The target was a YokE-like PH domain-containing protein from Phycisphaera mikurensis.

Target sequence: MGGQPPEGEEILAGFDEAFPLLCFTATRMLLGRRRGLFFPSCDVTSVHYREVAGFETLERGGVGRLPLLVVRDTGGVEHDVMPGGRAHLHAAAACLTLGVESTT

Starting nanobody, numbered sequentially rather than by an antibody scheme: QVQLQESGGGLVQAGGSLRLSCTYSGQISSILYLGWFRQAPGKERETVATINHNVGTTQYADAVKGRFTISRDNAKDTVYLEMNSLKPEDTAVYYCASSSTYGPRPDYTNWGQGTQVTVSS

Predicted structure:
């Protein structure tokens, strides 16, 4: 993860083949995006599980098309994530479900 | 898309038991929920039971709690509805469906063709 998690917050699951990079903690989903060509930096987006309004999984067929996890937050923003292959989509959806259900 | 096929319907006497099966195939990694729904003649389709495909948590309509059980067998890509203590009002076409959305009202977009359950007095 290029950004900084809060002090003491443990990464419980990481998806290092995801685009953007994808991690789950006890309280939130973290998305890391690389910026720049020559000296890359990373922007980190944080979506707390209480801020998840819903999400959707799309298993896309065809060459070069990867499965998609679309997370909608309570502010109306959609966060598109490609967790990896089909097994990664399944695992990411499970992590997000457990996170969201832990806060409700 | 996800393809769903129900089986196991039939005619049964009140108080009897029946087990429905639903086999799913296709883009199954996108499934978040599986559910059983039913529609009696002249009535709107209603939710019977749902299961979270990834984590296994279940929900039931009040009318079937304690009598019906939804379960899954991931090795066979199959979801079941075990129906016990059947009543004539359980008579309906039963449908299996899947959703790839999570939220307060999941959008069930993939449906089987249905299987008839008839409970006689």
């Amino acid at each position: 993860m290029g950004g900084q998690p809060p002090e003491g917050e443990e990464i419980l699951a990481g998806f290092d083949e995801a685009f953007p990079l994808l991690c789950f903690t006890a309280t939130r989903m973290l998305l890391g995006r690389r910026r720049g060509l020559f000296f890359p930096s990373c922007d980190v987006t944080s979506v707390h599980y209480r801020e998840v309004a819903g999400f959707e999984t799309l298993e896309r067929g065809g060459v070069g098309r990867l499965p998609l996890l679309v997370v909608r937050d309570t502010g109306g923003v959609e966060h598109d994530v490609m967790p990896g292959g089909r097994a990664h989509l399944h695992a990411a959806a499970a992590c997000l479900t457990l996170g969201v259900e832990s806060t409700t | 898309q996800v393809q769903l096929q129900e089986s196991g319907g039939g005619l049964v006497q009140a108080g009897g038991s029946l087990r429905l099966s639903c086999t799913y195939s296709g883009q199954i990694s996108s499934i978040l929920y599986l559910g059983w729904f039913r529609q009696a003649p002249g009535k709107e389709r209603e939710t019977v039971a749902t299961i979270n495909h990834n984590v296994g948590t279940t929900q039931y309509a009040d009318a079937v709690k304690g009598r019906f059980t939804i379960s899954r067998d991931n090795a066979k890509d199959t979801v079941y509805l075990e129906m016990n203590s059947l009543k004539p009002e359980d008579t309906a076409v039963y449908y299996c469906a899947s959703s790839s959305t999570y939220g307060p009202r999941p959008d069930y977009t993939n449906w089987g063709q249905g299987t008839q359950v008839t409970v006689s007095s």

Every structure and binding outcome here was predicted by computation, and none was measured.

The first variant changed the nanobody's isoleucine 28 to lysine, serine 30 to asparagine and serine 100 to glycine. Ile28 in CDR1 had grazed the target's Glu59, while Ser30 and CDR3's Ser100 had hydrogen-bonded through their backbones to the target's strand residue Thr57. With these mutations in place, the binder appeared in the prediction to underperform the incumbent, the best design so far. No reliable binding mode emerged. Glycine's flexibility may have loosened the backbone pairing, although the mutations could not be judged separately.

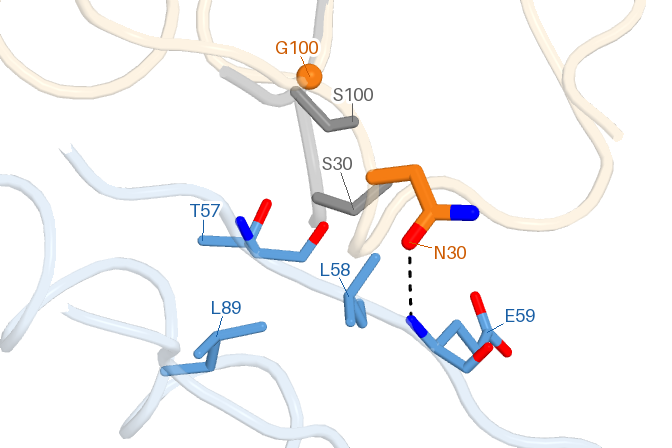
Serine 30 to asparagine and serine 100 to glycine are shown near target Thr57 and Glu59, with old side chains gray, new ones orange and target residues blue. Only one of the repeated predictions is pictured each time, with dashes for its possible hydrogen bonds; the text counts only contacts that most of the models share.

The next variant took serine 30 to proline, serine 100 to aspartate and glycine 103 to aspartate. Both serines had bonded to target Thr57, and Gly103 in CDR3 had brushed target Ala53. As a result of the mutations, predicted affinity decreased. The complex could not be modelled with confidence. Proline has no backbone hydrogen to donate, and the aspartates may have been unwelcome near the target's Glu56 and Glu59.

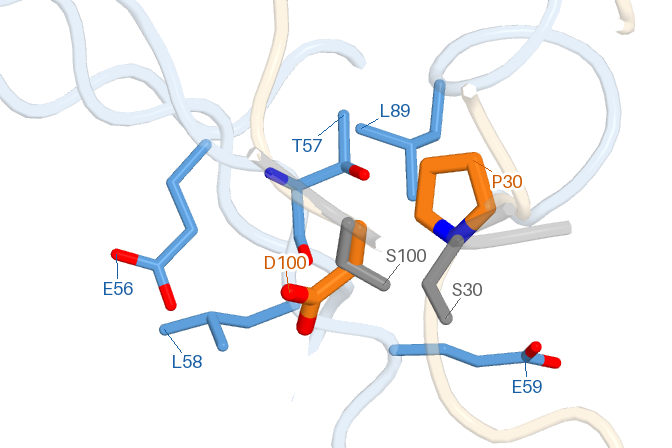
Serine 30 to proline and serine 100 to aspartate are overlaid on the earlier pose near target Glu56, Thr57 and Glu59.

Serine 30 to proline was then combined with serine 29 to glycine and asparagine 54 to glutamine. Ser29 had touched target Glu59 and Arg86, and Asn54 in CDR2 had hydrogen-bonded to His90 on a target helix. In silico, the combination was expected to lower affinity. Its placement was uncertain. Adjacent glycine and proline could have reshaped CDR1, and the longer glutamine could have overshot His90.

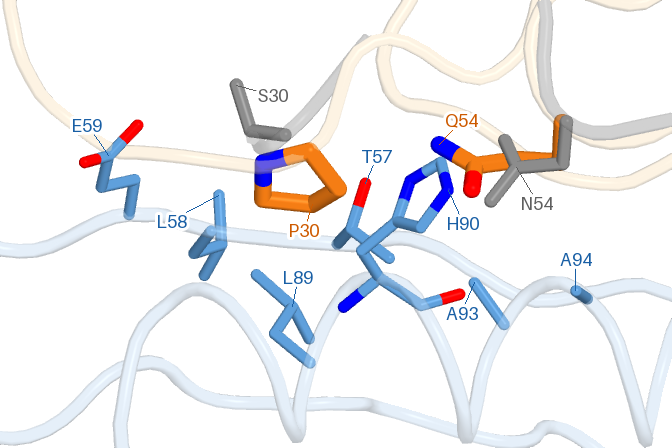
Asparagine 54 to glutamine and serine 30 to proline are overlaid on the earlier pose near target His90 and Thr57.

Another variant changed serine 29 to lysine, valine 55 to isoleucine and threonine 101 to tryptophan. Ser29 had lain against target Arg86, Val55 in CDR2 against the helix residues Thr97 and Leu98, and Thr101 in CDR3 against target Glu56. Modelled affinity following these mutations turned out lower. No dependable pose was found. All were enlargements, so crowding was plausible, as was repulsion between lysine and Arg86.

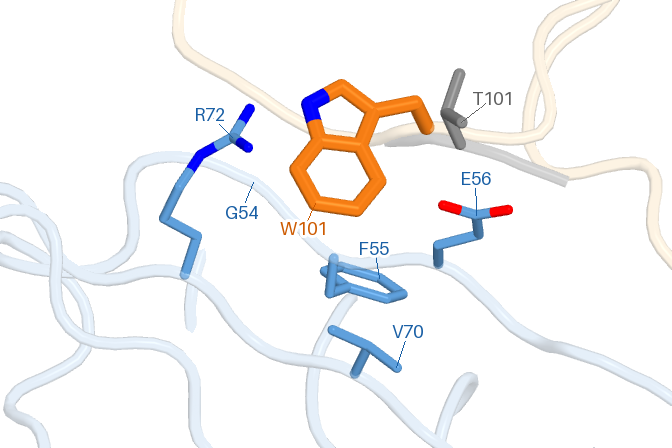
Threonine 101 to tryptophan is shown near target Phe55, Glu56 and Arg72.

Next came asparagine 52 to serine, tyrosine 102 to histidine and glycine 103 to valine. Asn52 in CDR2 and Gly103 had made only glancing contacts. Tyr102 in CDR3 had paired its backbone with target Phe55, rested against Phe55, Thr97 and Val100, and hydrogen-bonded to Glu101. So altered, the binder was predicted to fall short of the incumbent. It lacked a convincing pose, perhaps because histidine could not span strand and helix as tyrosine had.

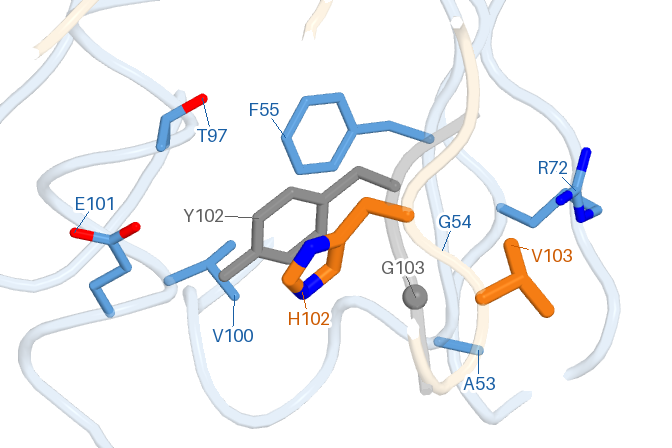
Tyrosine 102 to histidine and glycine 103 to valine are shown near target Ala53, Phe55 and Glu101.

Leucine 32 to phenylalanine, serine 100 to tyrosine and tyrosine 102 to glycine followed. Leu32 in CDR1 had nestled against target Phe55 and Thr57, the same residues with which Tyr102 and Ser100 paired their backbones. With these mutations, computed affinity fell. The binding mode was unresolved. Glycine removed the ring that covered a largely nonpolar patch, and new rings elsewhere presumably could not replace it.

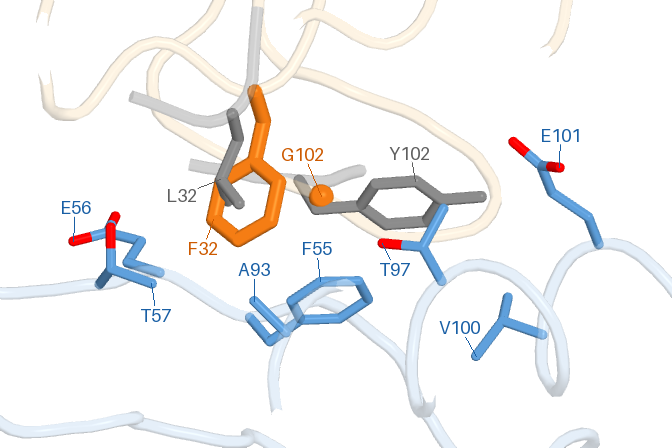
Leucine 32 to phenylalanine and tyrosine 102 to glycine are shown near target Phe55, Thr57 and Val100.

A further variant changed the binder's asparagine 54 to leucine, threonine 57 to serine and threonine 101 to serine. Asn54 had bonded to target His90 and touched Ala94, Thr57 in CDR2 had skimmed target Glu101, and Thr101 had leaned on target Glu56. In silico, these mutations were expected to raise affinity. Leu54 gave up the hydrogen bonds but lay against His90, Ala93 and Ala94. Ser57 made no lasting contact, and Ser101 stayed against Glu56. Leucine probably suited the alanine-rich helix face better than a polar amide, though it was not tested alone. This variant became the incumbent.

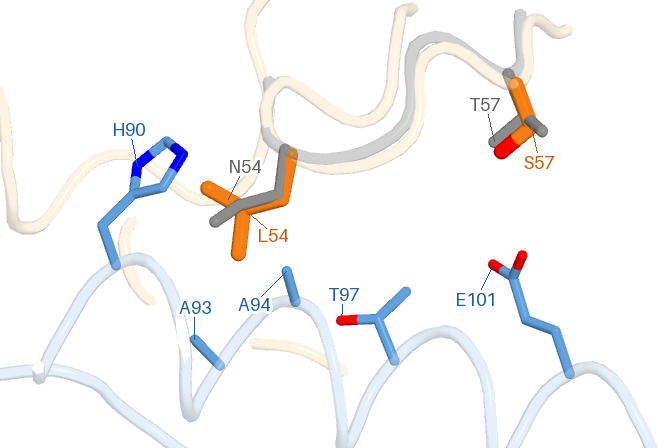
Asparagine 54 to leucine and threonine 57 to serine are shown near target His90, Ala93, Ala94 and Glu101.

On that background, a variant took serine 30 to methionine, serine 100 to asparagine and proline 106 to alanine. Both serines had bonded to target Thr57, while Pro106 in CDR3 had no regular partner. Predicted affinity following the mutations turned out about unchanged. The Thr57 bonds survived, and Met30 added target Leu58, Pro67 and Leu89 to its contacts. However, the binder's Gln27 and Ile28 lost their bonds to target Glu59, possibly offsetting that gain. The incumbent stayed.

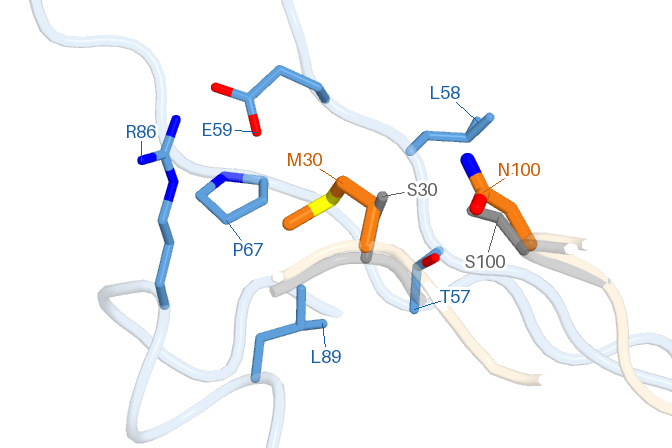
Serine 30 to methionine and serine 100 to asparagine are shown near target Thr57, Leu58, Pro67 and Leu89.

Serine 100 to asparagine was also tried with proline 104 to tryptophan and aspartate 107 to glutamate, all in CDR3. Ser100 had paired with target Thr57, Pro104 had just reached target Ala53, and Asp107 had no steady contact. With these mutations in place, the binder appeared to roughly match the incumbent in predicted binding. Asn100 added a hydrogen bond to Thr57's backbone and Trp104 met target Arg72, but Tyr102 lost its bond to target Glu101. Gains and losses may have cancelled, and nothing was carried forward.

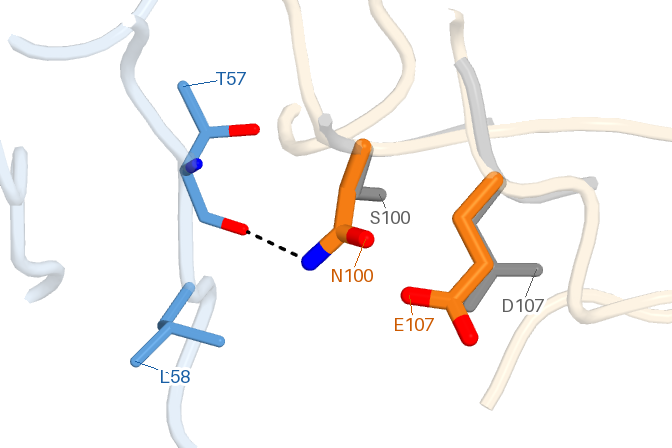
Serine 100 to asparagine and aspartate 107 to glutamate are shown with target Thr57 and Leu58.

The following variant changed serine 29 to asparagine, leucine 32 to methionine and serine 57 to lysine. Ser29 had contacted target Glu59 and Arg86, Leu32 had rested on target Phe55 and Thr57, and the binder's Ser57 had been free. As a result of these mutations, modelled affinity dropped sharply. No trustworthy complex formed in the prediction. Flexible methionine may have fitted Phe55 less snugly than branched leucine, but the cause was unclear.

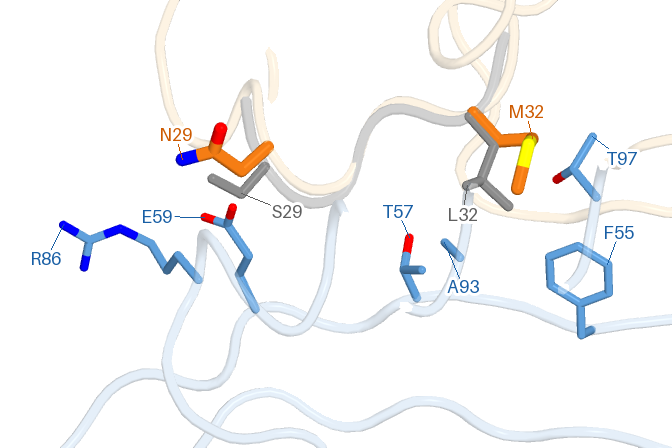
Serine 29 to asparagine and leucine 32 to methionine are shown near target Phe55, Glu59 and Arg86.

Serine 30 to methionine and serine 100 to asparagine returned, now with isoleucine 28 to threonine. Ile28's backbone had bonded to target Glu59, and the serines to target Thr57. In silico, this set was expected to increase affinity. Met30 reached target Leu58 and Leu89, a good chemical match for its long nonpolar side chain, and Asn100's backbone gained a further bond to Thr57. Thr28 left the interface, and Gln27 and Ser29 also lost their bonds to Glu59. The contacts did not clearly explain why this set fared better than the one containing Ala106. It became the incumbent.

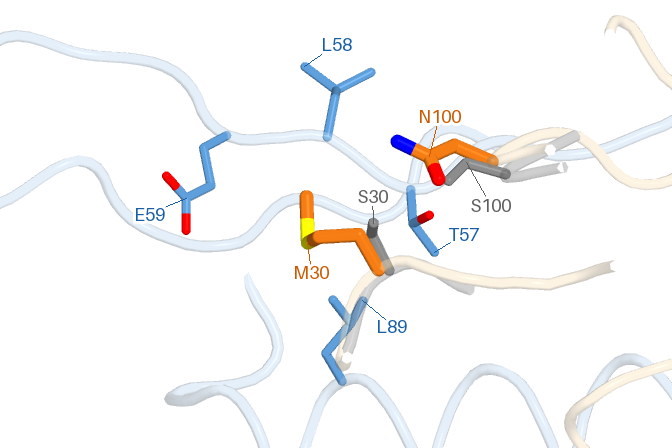
Serine 30 to methionine and serine 100 to asparagine are shown near target Thr57, Leu58, Glu59 and Leu89.

From there, a variant changed serine 101 to glycine and tyrosine 102 to histidine. Ser101 had lightly touched target Phe55 and Glu56, and Tyr102 had stretched from Phe55 to target Thr97, Val100 and Glu101. Computed affinity following these mutations turned out lower. Gly101 kept its faint contacts and His102 stayed paired with Phe55, but all of that residue's helix contacts vanished. The shorter, more polar ring was therefore the likelier cause.

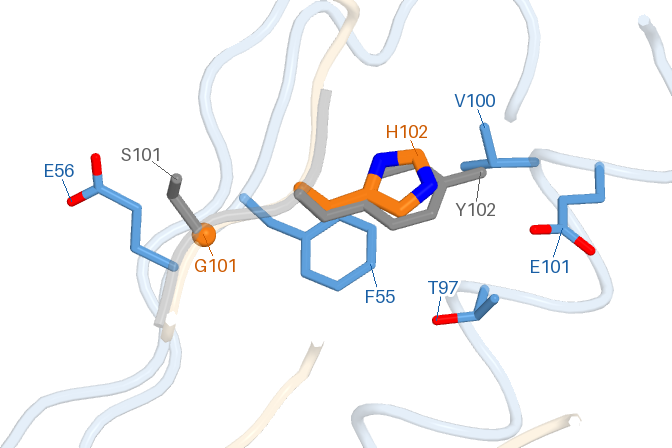
Tyrosine 102 to histidine and serine 101 to glycine are shown near target Phe55, Thr97, Val100 and Glu101.

Serine 29 to leucine was then paired with leucine 32 to phenylalanine. The old CDR1 residues had touched target Arg86 and the Phe55 and Thr57 surface, respectively. Carrying both mutations, the binder was predicted to underperform the incumbent by a wide margin. It could not be placed reliably, suggesting that one or both sites lacked room for added bulk.

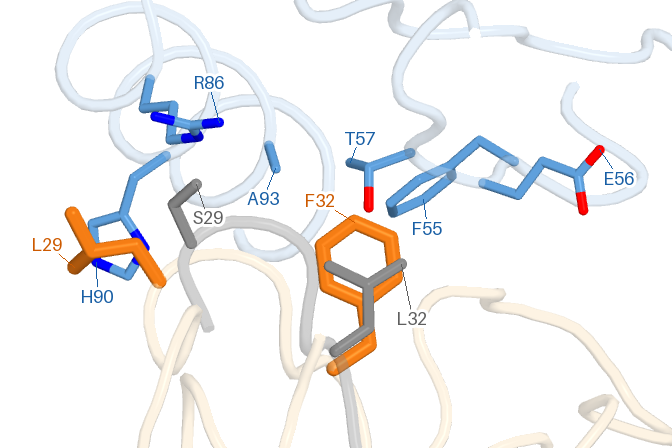
Leucine 32 to phenylalanine and serine 29 to leucine are shown near target Phe55, Thr57 and Arg86.

Another variant combined leucine 32 to methionine, valine 55 to arginine and serine 101 to threonine. Leu32 had sat against target Phe55 and Thr57, Val55 against target Thr97 and Leu98, and Ser101 loosely beside target Glu56. With these changes, predicted affinity decreased steeply. No credible pose remained. Threonine merely restored the starting residue, so suspicion fell on methionine and on a long, charged arginine facing Leu98.

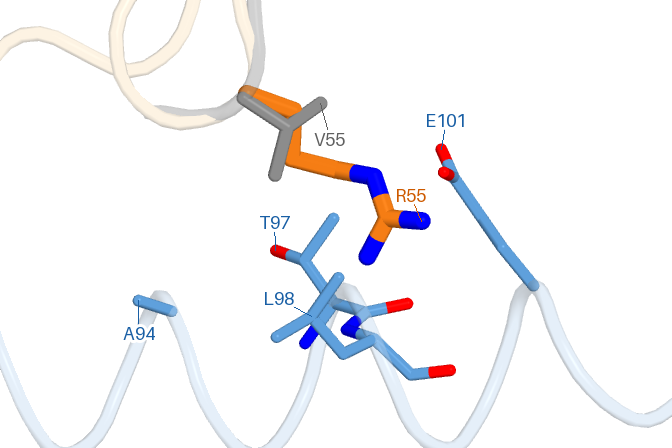
Valine 55 to arginine is overlaid on the earlier pose near target Ala94, Thr97, Leu98 and Glu101.

Leucine 54 to tyrosine and tyrosine 102 to phenylalanine came next. Leu54 had covered target His90, Ala93 and Ala94, while Tyr102 had bridged target Phe55 and Glu101. In silico, the pair was expected to lower affinity greatly. The pose was indeterminate. Phenylalanine lacked the hydroxyl for bonding to Glu101, but tyrosine could equally have been too large against the helix.

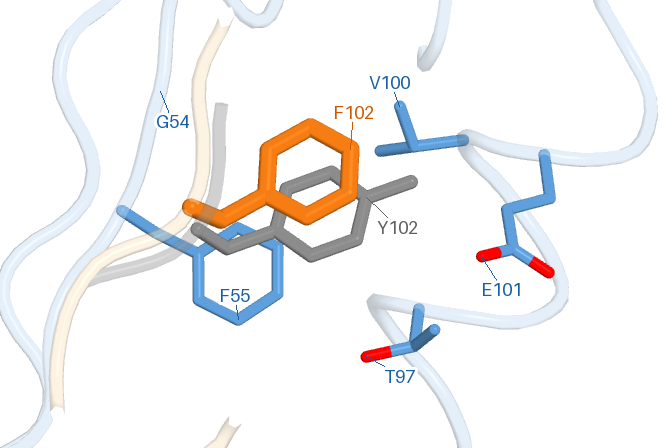
Tyrosine 102 to phenylalanine is shown near target Phe55, Val100 and Glu101.

Methionine 30 to tryptophan was tested with glycine 103 to tyrosine. Met30 had extended across target Thr57, Leu58 and Glu59 to Leu89, and Gly103 had grazed target Ala53. Modelled affinity following these mutations turned out far lower. There was no well-defined complex. Rigid tryptophan may not have fitted where methionine could bend, and position 103 may have needed glycine's backbone freedom.

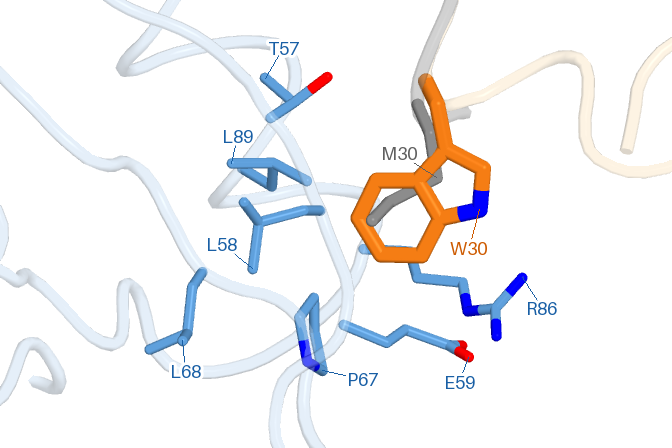
Methionine 30 to tryptophan is shown near target Leu58, Pro67 and Leu89.

A variant in CDR3 changed serine 99 to threonine and proline 104 to tryptophan. Ser99 had no steady target contact, and Pro104 had only brushed target Ala53. With these mutations in place, the binder was predicted to outbind the incumbent by a large margin. Thr99 remained out of contact, whereas Trp104 spread over target Gly54, Phe55, Glu56 and Arg72. The binder's Ser29 gained a bond to target His90 and its Ser57 one to target Glu101, while Tyr102 let go of Glu101 and Thr97. The broad indole probably covered strand surface that proline had left bare. Since tryptophan had brought no net gain in its earlier combination, Thr99 or the intervening mutations may have helped position it. This variant became the incumbent.

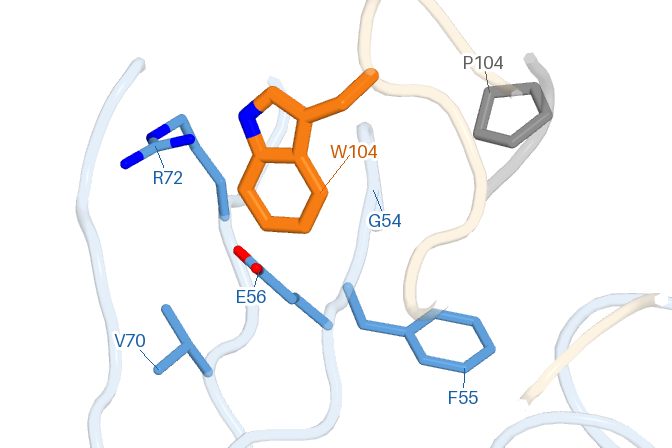
Proline 104 to tryptophan is shown near target Gly54, Phe55, Glu56 and Arg72, with the old binder overlaid on the new pose.

That design was the best overall, with a confidently modelled interface and predicted binding far better than the start. It carried Thr28, Met30, Leu54, Ser57, Thr99, Asn100, Ser101 and Trp104.

Final sequence: QVQLQESGGGLVQAGGSLRLSCTYSGQTSMILYLGWFRQAPGKERETVATINHLVGSTQYADAVKGRFTISRDNAKDTVYLEMNSLKPEDTAVYYCASTNSYGWRPDYTNWGQGTQVTVSS

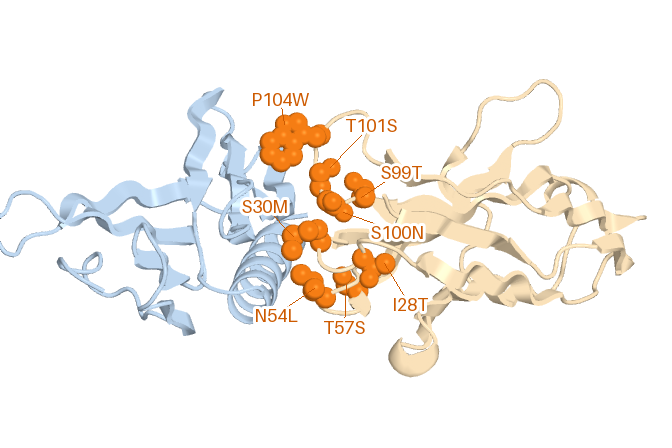
The whole final complex is shown with the target pale blue, the binder pale orange and side chains that differ from the start as orange spheres.

The predictions favored a binder that paired backbones with the target's strand and covered the neighboring helix with nonpolar side chains. Binder Asn100 and Tyr102 paired with target Thr57 and Phe55, with tyrosine's ring also reaching Val100. Around them, the preferred residues were a broad aromatic at 104 near target Arg72, flexible methionine at 30 toward Leu58 and Leu89, and leucine at 32 against Phe55. On the helix, leucine at 54 and valine at 55 suited the target's His90, Ala93, Ala94 and Leu98. Binder Ser29, Tyr33 and Ser57 supplied hydrogen bonds to target His90 and Glu101, while bonds to Glu59 seemed dispensable.

The predictions disfavored variants that replaced binder Ser29, Leu32, Val55, Tyr102 or Gly103, put proline at 30 or glycine or aspartate at 100, or introduced large rings at 30, 54, 100 or 101. Because these mutations were always tested alongside others, each is a caution rather than an isolated effect.